Q: The site on this target, a Rieske domain-containing protein from Alphaproteobacteria, features a phenylalanine in a loop. How does the starting design, a 63-residue minibinder, meet it?

Target: MAWHAVAKAEDVAEGTVRAASAAGIMLALYRIDGAFYATSDVCTHAFALLSDGYLDGDCIECPIHQALFHVPTGEVRSEPASVPLKTYPIRLEGDTLMVEIAED

Starting design: REFESAEELFRYVLEEAMEEGLDEASIRFIERFYEKYKDDAPFEEFLKMMRRILREMREELEQ

Predicted starting complex, target first:
């Protein structure tokens, strides 16, 4: 388990999702109501990038089949998805977002 | 095979994906991945991510 710098907080605008990576992992970073979150950037239903999707409140919609996931927990909120998103601890250190990733 | 750049790897992977019969959605995903990550990660990380993508796509075809 190690913390990785993935973005500056100023680069993740409120109500947006953006791509990042660390330790060979594709990540999606979110800013929702002032809080930051991190999940896998790969939809669990199909090969699609969630950072290409649509953030609606605290749920991210996959751009391909409109699978909906609750960002803070990774929980599935609609079909066709059935597997939760992997979520990662995220924290702000100064102006830098840090994500904790298990050793790969 | 060794690749010198993300662009070279990307072109090779696209050709392999088409030859293996990966569908249009898979091809589009590879294109989106390249556009998003080609400049955001060191090449070694980009290569690692691309290899995992291909492995997972090939495993899905075997289903």
């Amino acid at each position: 388990m190690a913390w990785h710098a993935v973005a500056k907080a100023e680069d993740v605008a409120e109500g947006t999702v953006r791509a990042a990576s660390a330790a060979g992992i594709m990540l999606a970073l979110y800013r929702i109501d002032g809080a930051f979150y991190a999940t896998s950037d790969v939809c669990t239903h199909a090969f699609a990038l969630l950072s290409d999707g649509y953030l609606d409140g605290d749920c991210i919609e996959c751009p391909i089949h409109q699978a909906l996931f609750h960002v803070p927990t990774g929980e599935v909120r609609s079909e066709p998805a059935s597997v939760p998103l992997k979520t990662y601890p995220i924290r702000l250190e100064g102006d830098t977002l840090m994500v904790e990733i298990a050793e790969d | 095979r060794e690749f010198e750049s993300a662009e070279e790897l990307f072109r090779y992977v696209l050709e392999e994906a088409m030859e293996e019969g990966l569908d249009e959605a898979s091809i589009r995903f590879i294109e989106r991945f390249y556009e998003k990550y080609k400049d955001d990660a060191p090449f070694e990380e980009f290569l690692k991510m691309m290899r995992r993508i291909l492995r997972e796509m090939r495993e899905e075809l075997e289903q």

A: That residue is the target's F47, touched by the binder's F29 from helix 2 and E56, M57 and E60 from helix 3. The binder's F33, Y37, M49 and I53 gather around the target's M26, on a strand, while binder R32 and K36 form salt bridges with target D52. All structures and effects on binding here come from computation, not experiment.

Q: What comes of D to I at position 40, in helix 2?

A: It gives a better predicted binder, which becomes the working design. D40 only grazes the target's R18, A19 and S21, whereas I40 rests on A19 and A20, and a nonpolar side chain probably suits those alanines better than a charge. Binder Y37 also gains contact with target L49, while K36 stops packing against target S51.

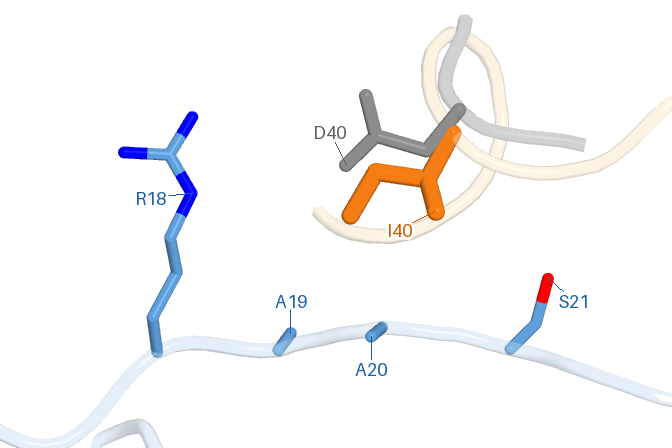
D to I at position 40 beside target R18, A19, A20 and S21, with the old side chain gray, the new one orange and the target's residues blue. In every panel, a dashed line is a polar contact in that particular model; the text counts only contacts that most of the models share.

Q: And R to N at position 32, F to E at 33, Y to F at 37 and M to Q at 49?

A: The calculation strongly disfavors them, and no reliable pose emerges. They remove the charge R32 offers target D52 and the Y37 hydroxyl that can bond to target D41, and put polar groups near target M26. Any of these could be responsible.

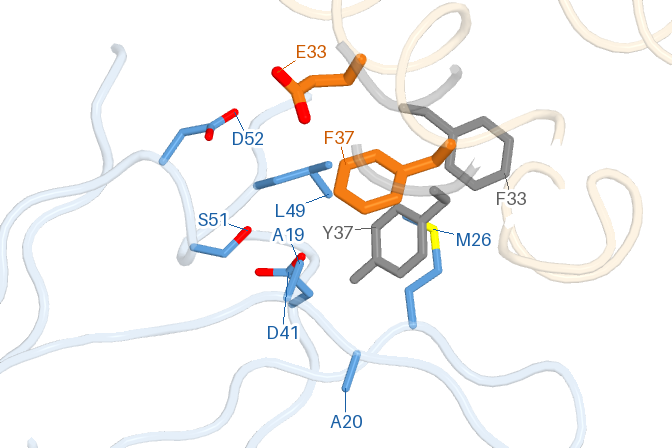
Y to F at position 37 and F to E at 33, with target residues including M26, D41 and L49.

Q: What about A to E at position 25 with S to M at 26?

A: This design is more likely to bind, by the model, and both substitutions are kept. Neither original helix 2 residue has a lasting target contact. Now E25 hydrogen-bonds to the backbone of target F47, and the binder's new M26 lies against that residue. Both extend the interface, though their shares of the gain are unknown.

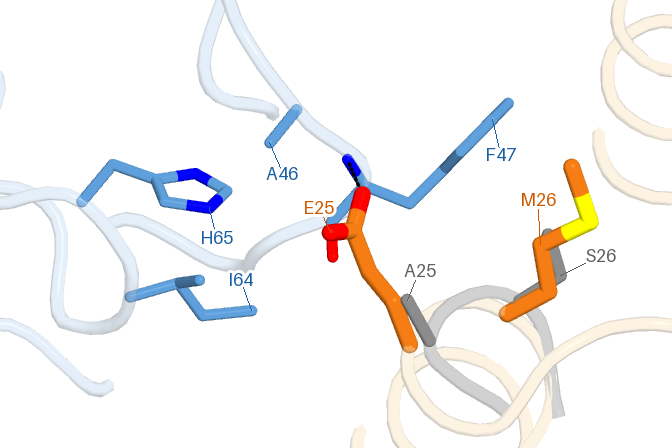
A to E at position 25 and S to M at 26, near target A46, F47, I64 and H65.

Q: Suppose it takes E to W at position 25, F to Y at 29, K to P at 36 and M to I at 49?

A: That is a much poorer predicted binder, with no trustworthy placement. In the working design, F29 sits on the target's V42, F47, A48 and L49, and K36 bonds to target S51 and D52. Proline cannot make those side-chain bonds and may distort helix 2, but the substitutions cannot be separated.

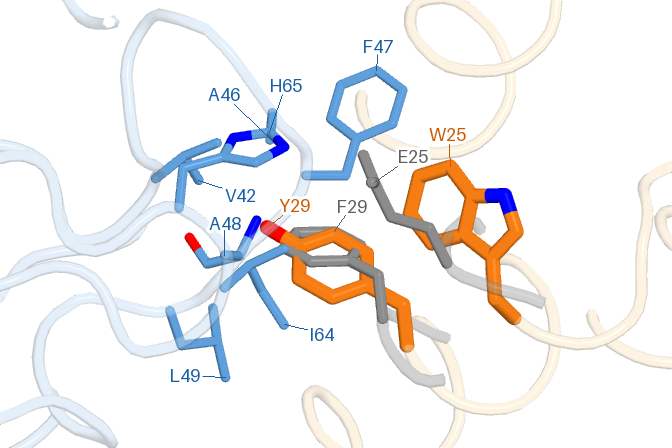
F to Y at position 29 and E to W at 25, with target residues including V42, F47 and L49.

Q: How about F to I at position 29 with E to A at 45?

A: The pair is heavily disfavored by the calculation, leaving the pose uncertain. Isoleucine may cover the nonpolar patch around target F47 less well than a ring, and alanine cannot supply the side-chain polarity of E45, which here hydrogen-bonds to target S21 from helix 3.

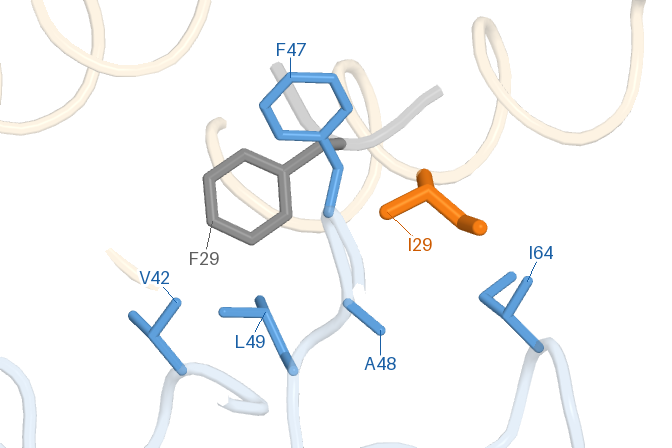
F to I at position 29 beside target V42, F47, A48, L49 and I64.

Q: And F to Y at position 33 alone?

A: By the model, it is far less likely to bind. Y33 still touches target M26, and the only contact lost is the hydrogen bond from binder E45 to target S21. That hardly explains so large a drop; perhaps the hydroxyl is poorly accommodated in nonpolar surroundings.

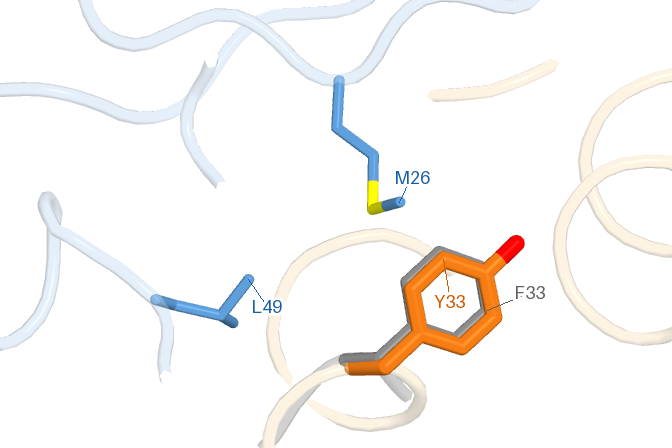
F to Y at position 33 beside target M26 and L49.

Q: What does F to D at position 33 do?

A: It too makes a far poorer predicted binder, this time without a dependable pose. A short, charged side chain replaces the ring against target M26. Together with the tyrosine result, this suggests the position needs a wholly nonpolar group.

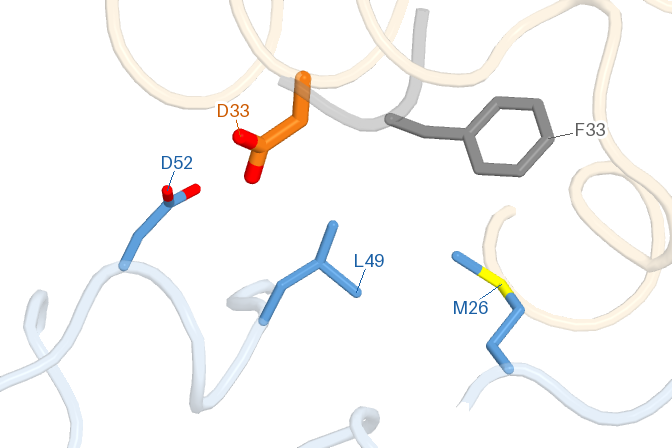
F to D at position 33 near target M26, L49 and D52.

Q: And I to Y at position 40?

A: The calculation disfavors it sharply. Y40 contacts the target's R18 and A19, giving up the contact I40 has with A20. The compact side chain seems to fit the alanines better, though this shift alone says little about the size of the loss.

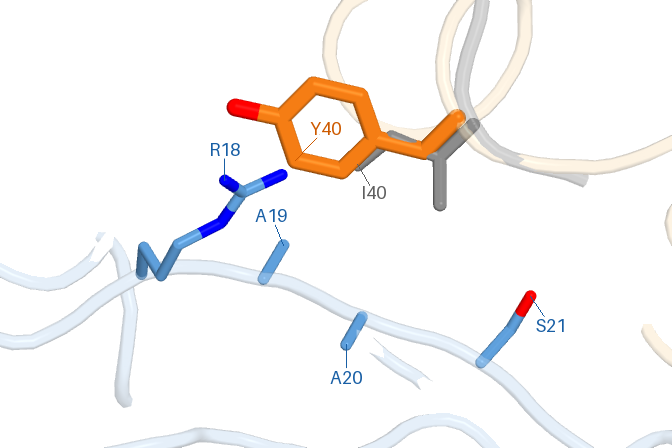
I to Y at position 40 beside target R18, A19, A20 and S21.

Q: What of R to Q at position 1, E to H at 2, P to G at 42 and K to R at 48?

A: The set is favored by the calculation, and all four enter the working design. Loop positions 1, 2 and 42 make no steady target contact before or after. Neither does K48 in helix 3, but R48 hydrogen-bonds to the backbone of target A23 and forms a salt bridge with target D104. Arginine's broad charged tip suits such bridging, although its contribution is not isolated.

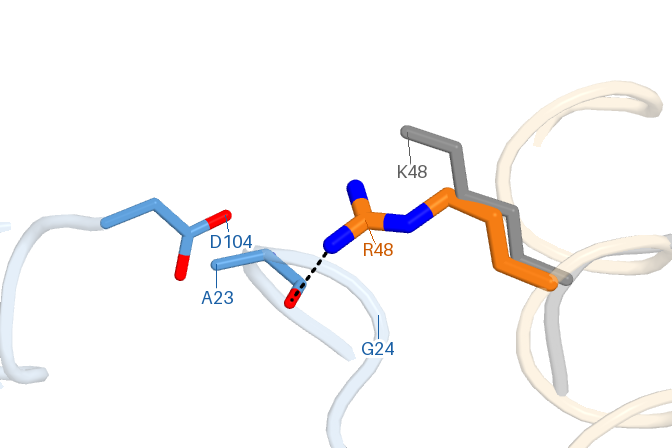
K to R at position 48 with target A23, G24 and D104.

Q: How does it fare with R to Y at position 32, Y to N at 37, I to L at 53 and E to D at 56?

A: It is much less likely to bind, by the model, which cannot place it with confidence. Y37 normally covers the target's A19 to S21, M26 and L49 while bonding to D41 and the A20 and L27 backbones, a span asparagine is unlikely to match. The R32 charge also goes, and the side chains on target M26 and F47 change, so the cause is unresolved.

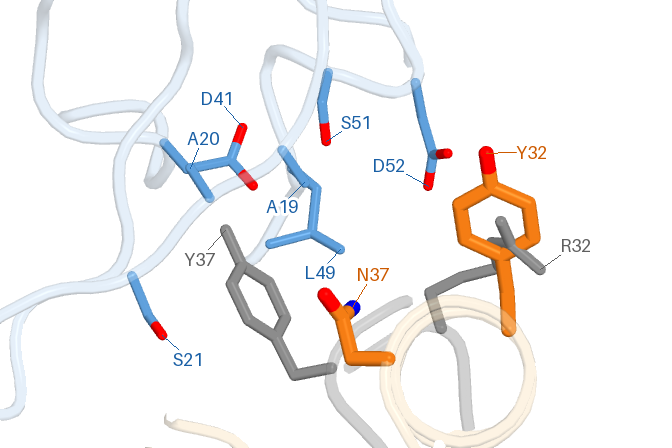
Y to N at position 37 and R to Y at 32, laid onto the earlier design's pose, with target residues including A20, D41 and D52.

Q: And R to Y at position 32 with E to R at 45?

A: A much poorer predicted binder results, again with an uncertain pose. Tyrosine cannot form a salt bridge with target D52. E45 by now hydrogen-bonds to target S21 and the backbone of A22, A23 and G24, and arginine, a donor rather than an acceptor, probably cannot take its place. Either loss could matter.

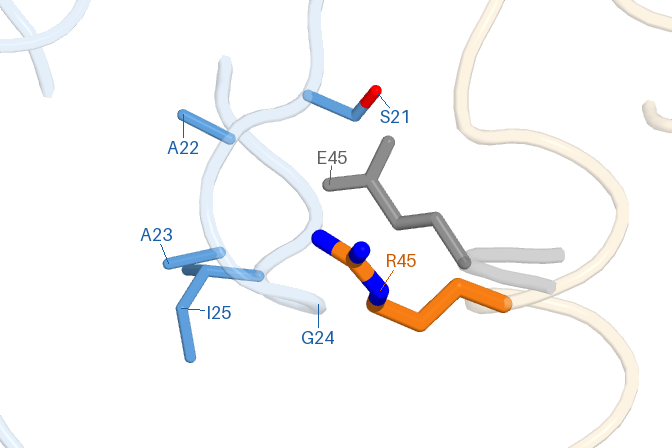
E to R at position 45, laid onto the earlier design's pose, beside target S21 through I25.

Q: What about F to Y at position 10 and I to L at 30?

A: The calculation is essentially indifferent, and the working design stays. These conservative substitutions, in helices 1 and 2, have no steady target contact in either form.

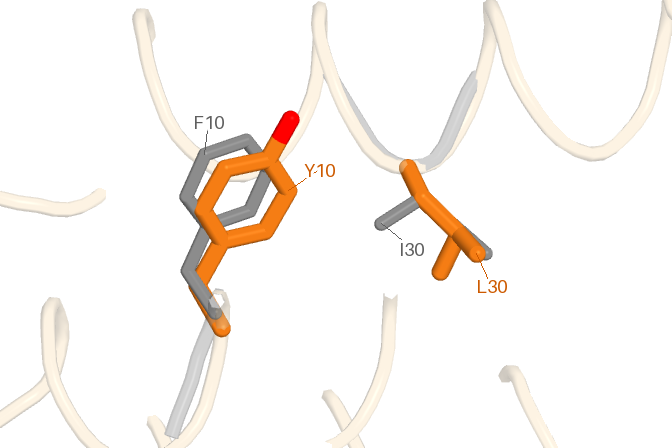
F to Y at position 10 and I to L at 30, with no target residue close enough to draw.

Q: And A to Y at position 41 with E to H at 45?

A: They are strongly disfavored by the calculation. Loop residue A41 only brushes target S21, while Y41 packs against it and forms a hydrogen bond. But H45 keeps none of E45's contacts, and binder Y37 loses its packing on target S21, I40 its packing on A20, and R48 its bond to A23. The losses apparently outweigh the gain.

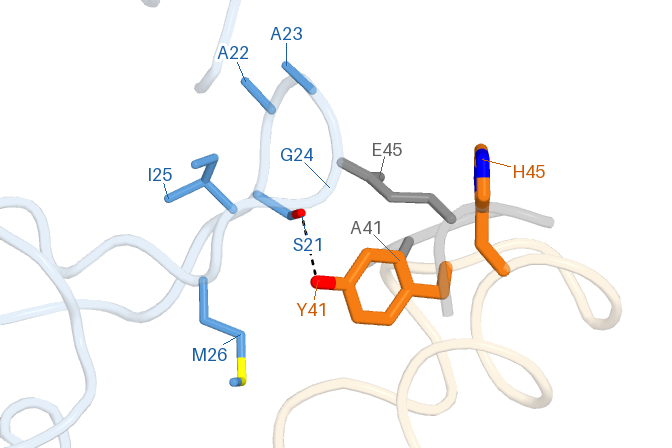
E to H at position 45 and A to Y at 41, beside target S21 through M26.

Q: What happens with E to R at position 15?

A: It is about as likely to bind, by the model, and is not kept. This helix 1 position stays off the interface with either charge. Binder K36 loses its hydrogen bond to the side chain of target S51, with little apparent cost.

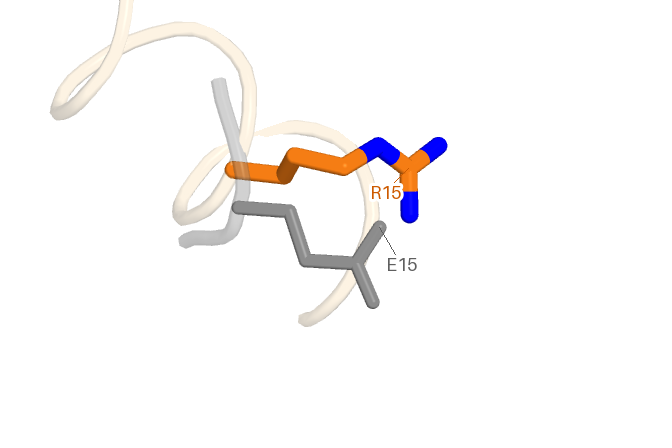
E to R at position 15, with no target residue close enough to draw.

Q: And E to T at position 25?

A: That is a comparable predicted binder, so E25 stays. T25 gives up the bond to the target's F47 backbone and only skims F47 and I64. The bond thus looks dispensable, hinting that binder M26 matters more in the earlier paired gain.

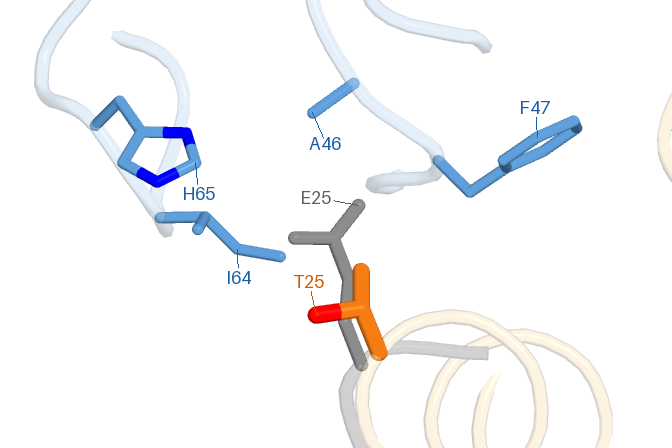
E to T at position 25 near target A46, F47, I64 and H65.

Q: What about F to H at position 29?

A: The design is far less likely to bind, by the model, and has no settled pose. Histidine keeps a ring but is smaller and polar, probably a poor match for the target's V42, F47, A48 and L49. As a lone substitution, it points directly to the importance of F29.

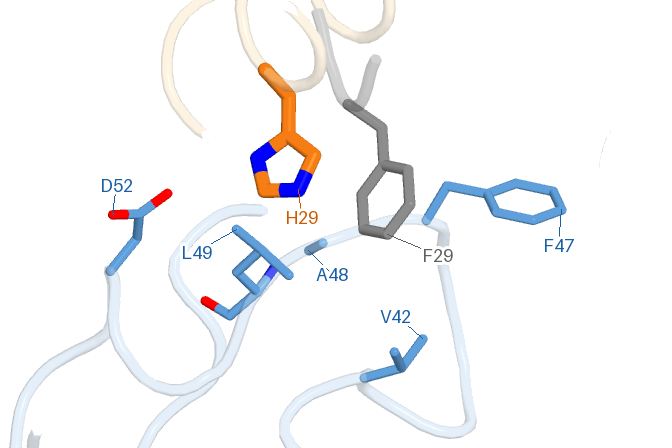
F to H at position 29, laid onto the earlier design's pose, with target V42, F47, A48, L49 and D52.

Q: And F to M at position 29, K to S at 36, I to V at 53 and M to Y at 57?

A: The calculation strongly disfavors the combination and yields no reliable pose. The F29 ring and the K36 salt bridge to target D52 go, valine offers less bulk to target M26, and tyrosine may crowd target F47. No single substitution can be blamed.

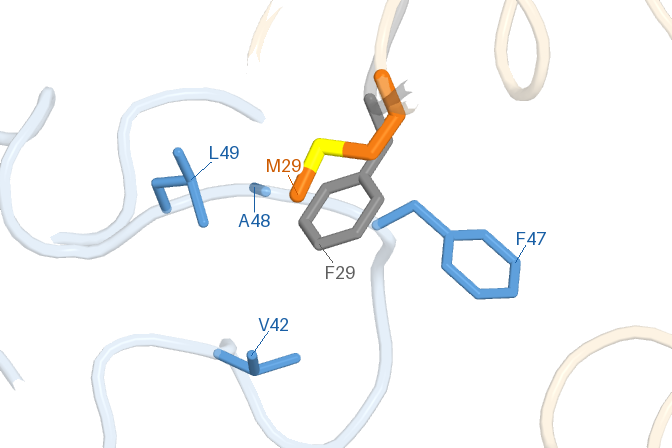
F to M at position 29 beside target V42, F47, A48 and L49.

Q: Which design is best overall?

A: The working design, a far better predicted binder than the start, with a confidently modelled interface. It carries Q1, H2, E25, M26, I40, G42 and R48.

Final design: QHFESAEELFRYVLEEAMEEGLDEEMIRFIERFYEKYKDIAGFEEFLRMMRRILREMREELEQ

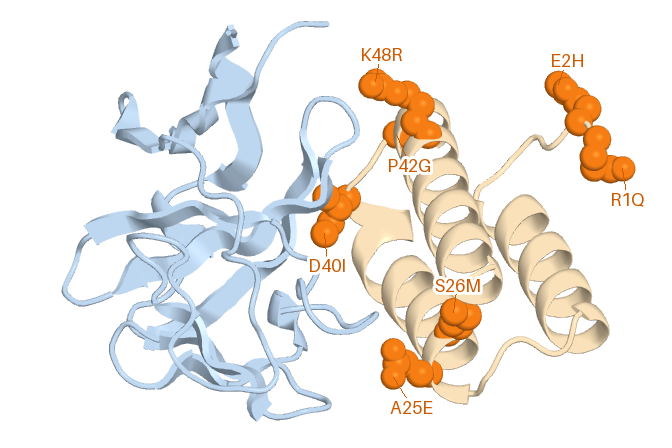
The whole final complex, with the target pale blue, the binder pale orange and side chains that differ from the start as orange spheres.

Q: What does this target want from a binder?

A: The predictions favor a nonpolar center: binder F29 on the patch around target F47, F33 on target M26, and a compact I40 on target A19 and A20. Binder M26 and M57 add cover for F47, and M49 and I53 for the target's methionine.

Around that, they favor keeping Y37 for packing and hydrogen bonds, acidic E45 at the target's S21 to G24 stretch, and positive R32, K36 and R48 facing target D52 and D104, though these positions change only alongside others. Position 25 accepts glutamate or threonine. They argue against polar groups at 29 or 33, even an added hydroxyl at 33, and against a bulky tyrosine at 40.